Side-chain changes in a nanobody against a bacterial heavy metal transporter

An arginine projecting from a helix marked the site on the target, a bacterial heavy metal transporter or one domain of it. Beside that helix lay an exposed strand and an acidic loop. All structures and binding effects described here were computed rather than measured, and may be mistaken.

Target: MEKKTYSVPAISCGHCVRAIVNELEDLPGVGQITGDADGKTVTVSFEAPATPDLIQSKLAEIGYPAAALS

Starting nanobody: QVQLQESGGGLVQAGGSLRLSCAAAGRTDDINNMGWFRQAPGKEREFVGTMRWSYGSTYYADSVKGRFIISRDNAKNTVYLQMNSLKPEDTAVYYCAATIFDDEKDRLDPYWGQGTQVTVSS

Modelled complex:
């Protein structure tokens, strides 16, 4: 399983983190998700069929455009 | 503080079954996921499966799909791993893992148990 941390500058509070988690959990292949509203980050563990591009596209779609940190 | 405590590990013959338990204690009001990872000697920790706590839906790694079943006791904040058709390659330390949202810190944080050994003999 692969793990990536995303910078998500549009995160402003815990409600943003909850919304992101709810949307990403529904993607096939996504496992564990953690998040930090103060740090404006979300970390996602995933495997096929999920991909880094799919996760990033989903984040942009829901109004939380992101950049992968590593 | 949050504490996760695993139990139920042991020695079993190939083809056998074991059931692991993990109970969460402390600040557990807002569990997002509870599930399992494992680490075999000399290997990285790998994902086994998880339950999304609000819906009860489960997701499994391909290596265990169809053989392992996650269930829960919602009243006790307890997740179970029923391991069937065990193989020697399932030998590992099994870790309980949870993600729990902290409303005061606006964080969804991971928590880990100390691990329970499962050994499958051929």
């Amino acid at each position: 399983m692969e793990k990536k941390t995303y910078s998500v500058p549009a995160i402003s509070c815990g409600h943003c983190v909850r919304a992101i988690v709810n949307e990403l959990e529904d993607l096939p292949g996504v496992g564990q998700i953690t998040g930090d509203a103060d740090g404006k980050t979300v970390t996602v563990s995933f495997e096929a069929p999920a991909t880094p591009d799919l996760i990033q596209s989903k984040l942009a779609e829901i109004g939380y455009p992101a950049a992968a940190l590593s | 503080q949050v504490q996760l405590q695993e139990s139920g590990g042991g020695l079993v013959q190939a083809g056998g079954s074991l059931r692991l338990s993990c109970a969460a204690a402390g600040r557990t009001d807002d569990i997002n996921n509870m599930g399992w990872f494992r680490q075999a000697p000399g290997k990285e920790r790998e994902f086994v499966g998880t339950m999304r706590w609000s819906y009860g839906s489960t997701y499994y790694a391909d290596s265990v799909k169809g053989r392992f079943i996650i269930s829960r006791d919602n009243a006790k904040n307890t997740v179970y791993l029923q391991m069937n058709s065990l193989k020697p390659e399932d030998t590992a330390v099994y870790y309980c893992a949870a993600t729990i949202f902290d409303d005061e810190k606006d964080r969804l944080d991971p928590y880990w148990g100390q691990g329970t050994q499962v050994t499958v003999s051929s």

Numbering was sequential along each chain, with no antibody scheme. All changes were in the nanobody, and each mutant was compared with the working design, the best obtained up to that point.

T99N replaced a CDR3 threonine that lay against target Q32. The change was predicted to be harmful. No reliable binding arrangement emerged, so the cause was unclear; the longer amide may have fitted poorly in these surroundings.

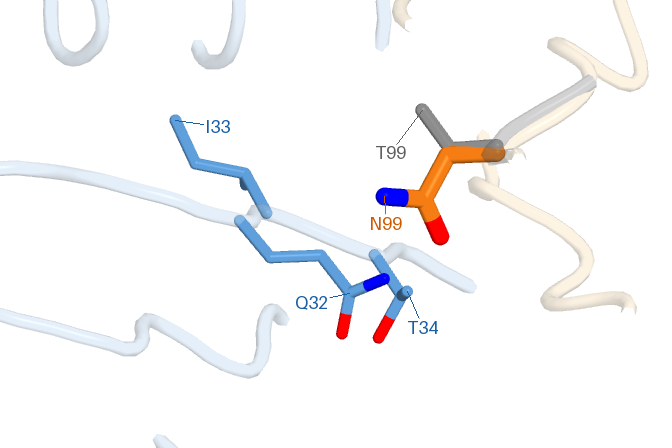
T99N overlaid on the earlier pose near target Q32, I33 and T34, with the old side chain gray, the new one orange and target residues blue. Throughout, dashed lines are the polar contacts of just the one model drawn; the text counts only contacts that most of the models share.

N33P altered a CDR1 residue that grazed target E25, while L108I altered a CDR3 leucine that rested on target V21 and T34 and paired its backbone with G35. Predicted affinity decreased sharply, and the complex could not be modelled reliably. Proline may have distorted CDR1, or branching near the backbone may have disturbed the fit at 108.

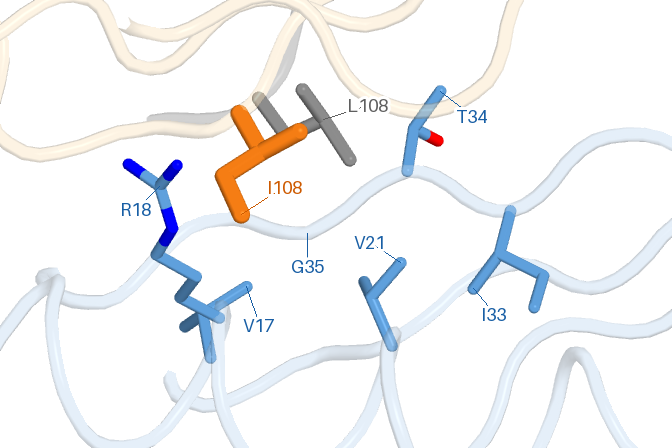
L108I near target V21, T34 and G35.

T99N, at the contact with target Q32, was next combined with R107K, at a CDR3 arginine salt-bridged to target D36. The pair was predicted to be deleterious. Placement was uncertain, as with T99N alone, so little could be inferred about the lysine.

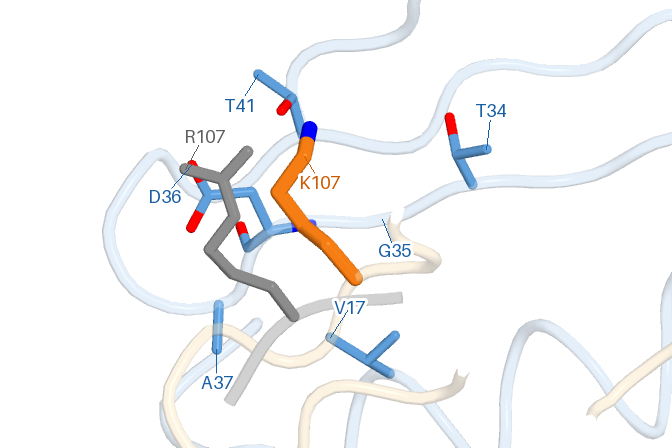
R107K overlaid on the earlier pose near target D36.

R52F, R107E and L108P were made together. R52, in CDR2, had hydrogen-bonded to the backbone of target E25 and V30, R107 had paired with target D36, and L108 with the backbone of target G35. This mutant was predicted to be very harmful and had no dependable pose. Each change was suspect: phenylalanine cannot donate side-chain hydrogen bonds, glutamate could repel D36, and proline lacks a backbone NH.

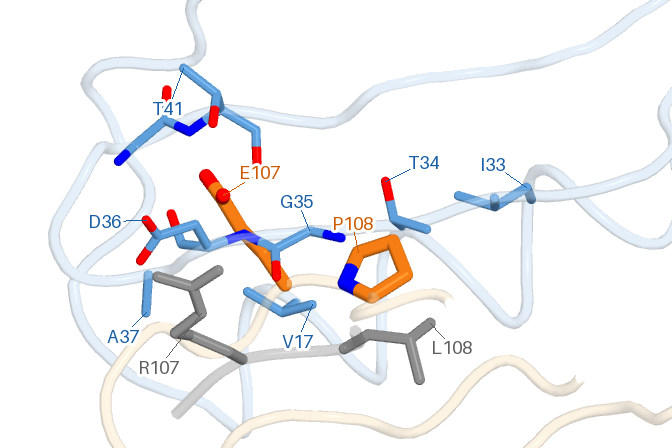
L108P and R107E overlaid on the earlier pose near target T34, G35 and D36.

L108H changed only the leucine that covered target V21 and T34. A large decrease in predicted affinity followed. The binding geometry was unresolved, but a flat, polar ring probably suited this partly nonpolar patch less well than leucine.

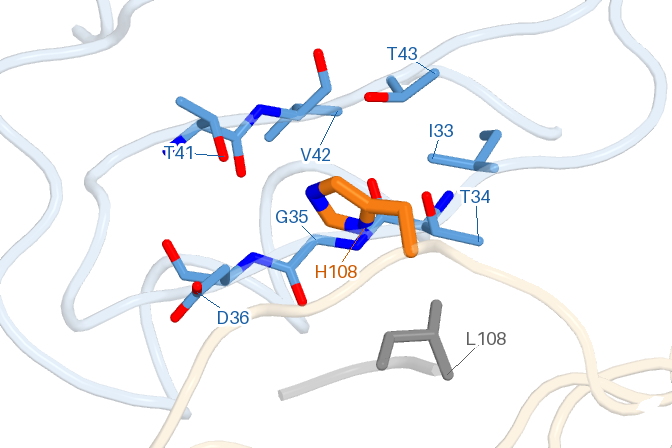
L108H overlaid on the earlier pose near target I33, T34 and G35.

D30N neutralized a CDR1 aspartate that formed a salt bridge with target R18. Predicted affinity decreased. The asparagine only brushed R18, and nanobody R52 exchanged its hydrogen bond to the target E25 backbone for a salt bridge with D26. With both regions shifting, the loss could not be assigned to the missing charge alone.

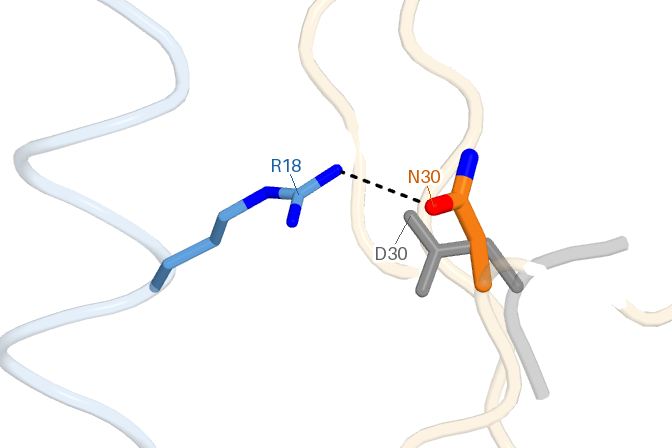
D30N beside target R18.

T50A changed a CDR2 residue with no steady target contact, and D106N a CDR3 aspartate that lay on target G14 and paired its backbone with A37. Together they were predicted to be beneficial, and the mutant became the working design. A50 made no lasting contact, whereas N106 kept the backbone bond, settled against A37 and D38, and hydrogen-bonded to D38. Removing a negative charge near an acidic loop may have helped, although neither change was tested alone.

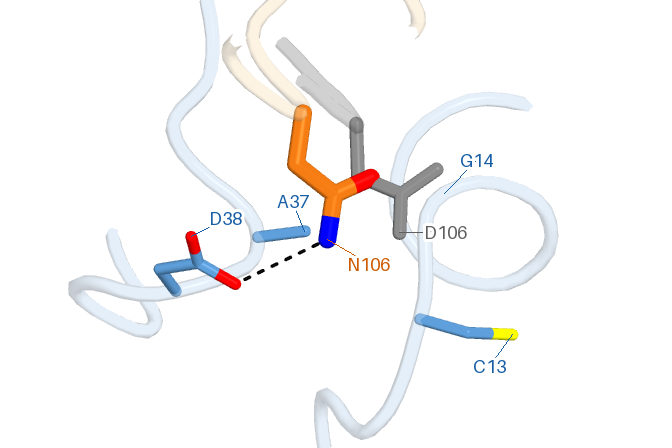
D106N near target G14, A37 and D38.

R52K shortened the arginine that now engaged target E25 and D26, and F101T removed a CDR3 ring resting on target G14 and R18. The combination was predicted to be strongly deleterious. No trustworthy complex was obtained. Lysine retains the charge but offers fewer hydrogen bonds, and threonine would cover less of the helix; either could have mattered.

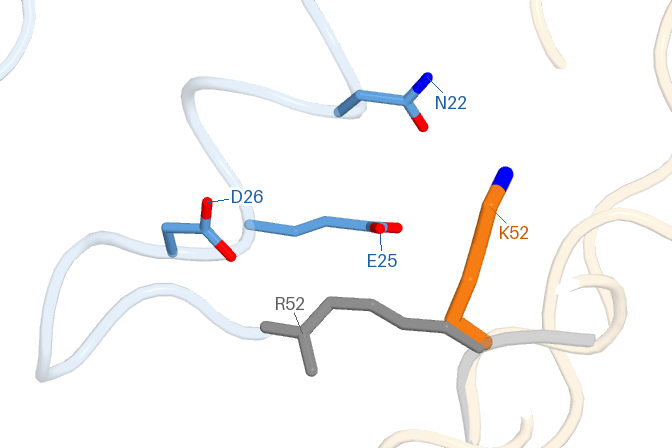
R52K overlaid on the earlier pose near target E25 and D26.

T99N, again at the contact with target Q32, was paired with N106G, at the asparagine bonded to target A37 and D38. Predicted affinity fell steeply, leaving the pose undefined. Glycine may have loosened CDR3 as well as removing the side-chain bond, but its effect was not separated from that of T99N.

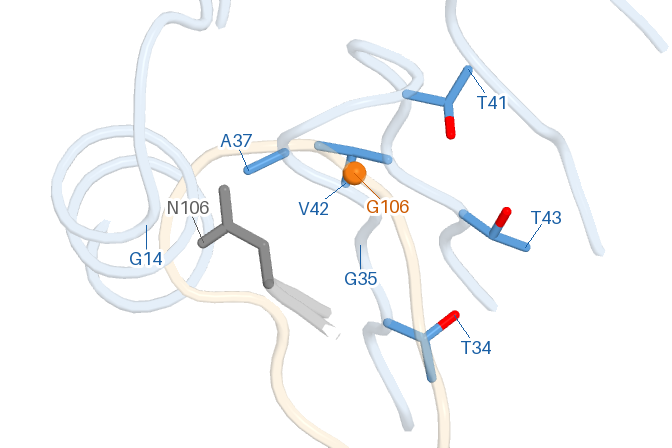
N106G overlaid on the earlier pose near target G14, G35 and A37.

P110E replaced a CDR3 proline that sat against target T34. This change was predicted to be helpful and was carried forward. The glutamate preserved the T34 contact and reached target K3 in a salt bridge, which probably outweighed the loss of contact between nanobody F101 and target G14.

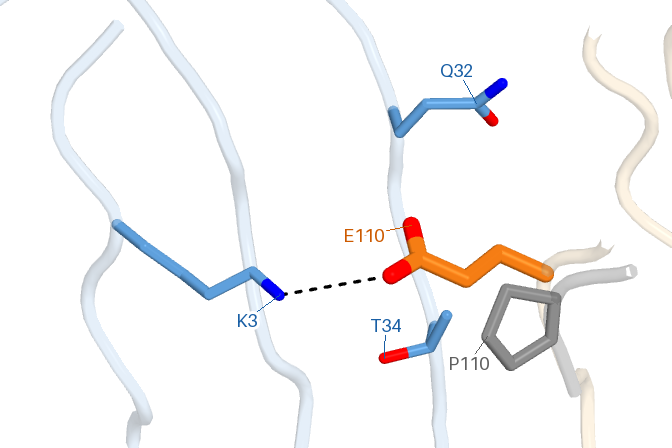
P110E near target K3 and T34.

S54R, A97V and T99N were then introduced together. S54, in CDR2, had no steady partner, while in CDR3 A97 grazed target Q32 and T99 lay against it. Predicted affinity increased, and all three changes entered the working design. R54 rested on and hydrogen-bonded to target N22, N99 bonded to the target I33 backbone, and V97 made no persistent contact. Nanobody R52 lost its salt bridges but gained bonds to the backbone of target V30 and G31. Since T99N had been unfavorable in earlier mutants, its effect may have depended on its neighbors, or the other changes may have offset it.

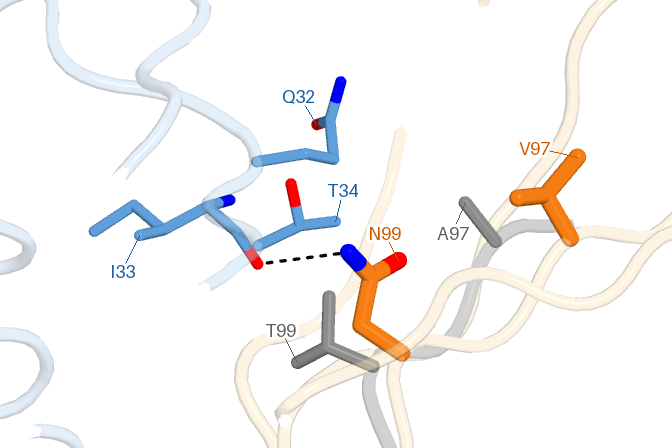
T99N and A97V near target Q32, I33 and T34.

D30G removed the side chain salt-bridged to target R18. It was predicted to be neutral, and the working design kept D30. Glycine made no steady contact, while nanobody F101 gained one with target V17. The salt bridge thus appeared dispensable here, perhaps because nanobody D103 also paired with R18, and the contacts did not explain why D30N had fared worse.

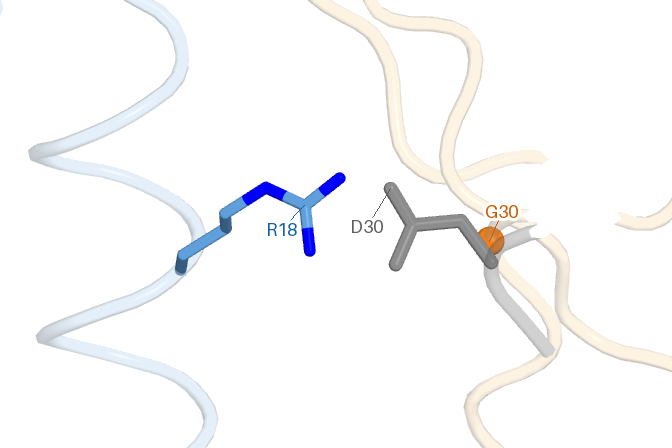
D30G beside target R18.

R52Y and N99F placed aromatic rings at two hydrogen-bond donors, R52 facing the backbone of target E25, V30 and G31, and N99 that of target I33. The mutant was predicted to be highly deleterious and could not be docked with confidence. Bulky rings probably could not reproduce these polar contacts.

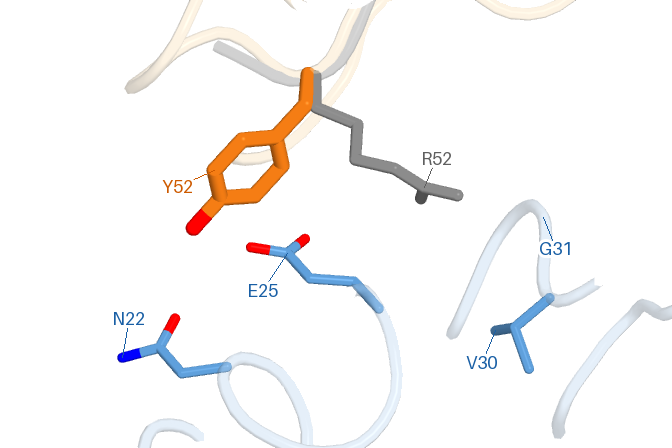
R52Y overlaid on the earlier pose near target E25, V30 and G31.

D30K, Y59F and F101Y were combined. D30 and F101 had both contacted target R18, while Y59, in CDR2, had covered target M1, G31 and Q32 and hydrogen-bonded to Q32. Predicted affinity dropped markedly. K30 put a positive charge near R18, F59 retained only the G31 contact, and Y101 moved onto target G14 and V17. Charge repulsion and the missing hydroxyl at 59 were both plausible causes.

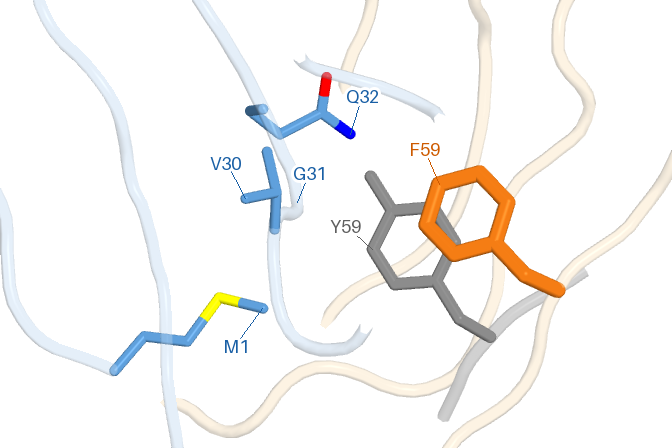
Y59F near target M1, G31 and Q32.

D103Y, N106D and E110Q all altered CDR3. D103 had formed a salt bridge with target R18, N106 had paired with the target A37 backbone, and E110 by now only skimmed target Q32 and T34. The set was predicted to be very harmful, and no convincing arrangement was found. Losing a partner for R18 and restoring a negative charge near the acidic loop may each have contributed.

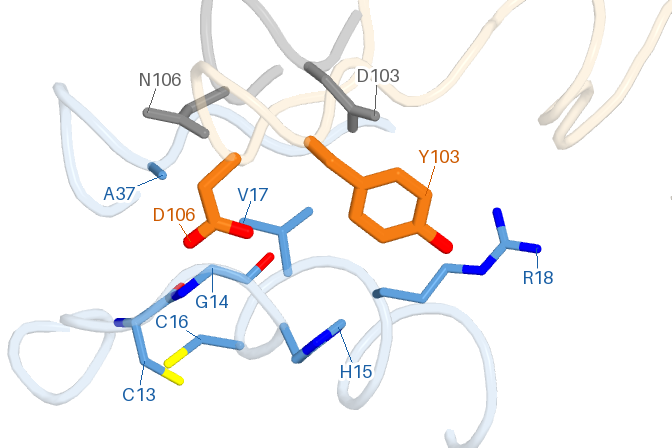
N106D and D103Y near target G14, R18 and A37.

N32D changed a CDR1 asparagine hydrogen-bonded to target E25, and L108V shortened the leucine spanning target V21, I33 and T34. The predicted loss of affinity was large. D32 paired with target R18 instead, while nanobody D103 lost its bridge to R18 and N99 its bond to I33. V108 kept the G35 backbone bond and touched V17 and T34, but no longer reached V21 or I33. The new salt bridge seemingly did not compensate for the rearrangement and reduced packing.

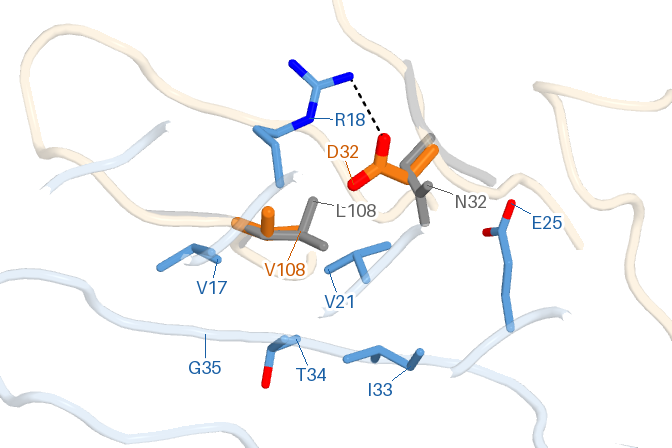
L108V and N32D near target R18, V21, E25 and I33.

R52F, on its own, replaced the arginine bonded to the backbone of target E25, V30 and G31. It was predicted to be strongly harmful. No reliable pose remained, suggesting that the guanidinium group's hydrogen bonds were central to the interface.

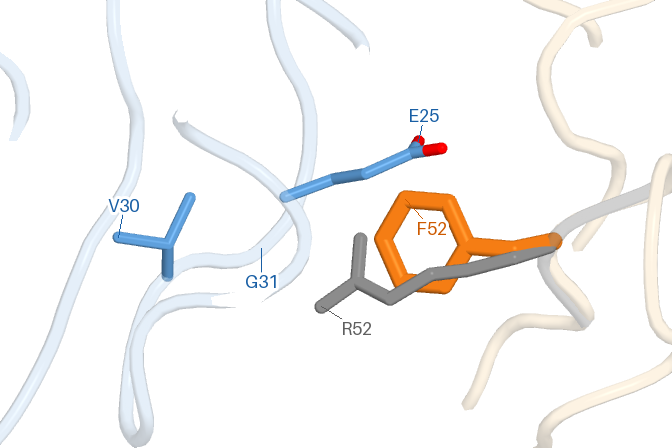
R52F overlaid on the earlier pose near target E25, V30 and G31.

The best design overall carried T50A, S54R, A97V, T99N, D106N and P110E. Its predicted binding was much better than that of the starting nanobody, and its interface was modelled with confidence, although the bonds from N106 to target D38 and from E110 to target K3 did not persist.

Final nanobody: QVQLQESGGGLVQAGGSLRLSCAAAGRTDDINNMGWFRQAPGKEREFVGAMRWRYGSTYYADSVKGRFIISRDNAKNTVYLQMNSLKPEDTAVYYCVANIFDDEKNRLDEYWGQGTQVTVSS

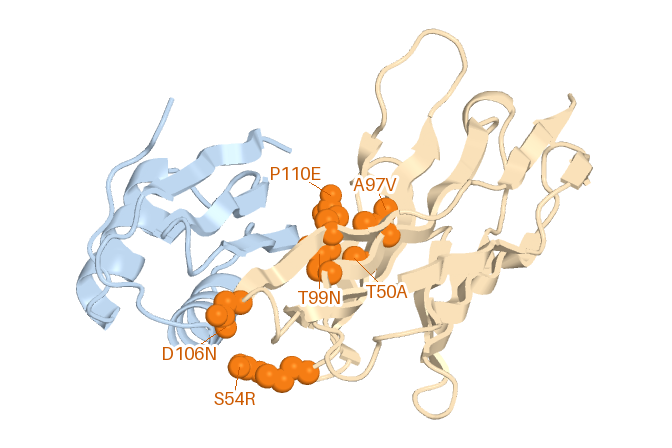
The final complex, with the target pale blue, the nanobody pale orange and side chains that differ from the start as orange spheres.

The predictions most clearly favored two nanobody residues: arginine at 52, bonding to the backbone of target E25, V30 and G31, and leucine at 108, covering target V21, I33 and T34 while pairing with G35. Every mutant that replaced either was predicted to be much worse, and R52F and L108H were so by themselves. Glutamate was favored over proline at 110. Evidence from combined changes also supported D103 and F101 at target R18, a neutral amide at 106 beside the acidic loop, Y59 at target Q32, and hydrogen-bond donors at 32, 54 and 99 for target E25, N22 and the I33 backbone, with N99 accepted only in one combination. Position 30 tolerated glycine. The predictions argued against aromatic rings at 52, polar or reshaped side chains at 108 and, less certainly, positive charge near target R18 or negative charge near target D36 and D38.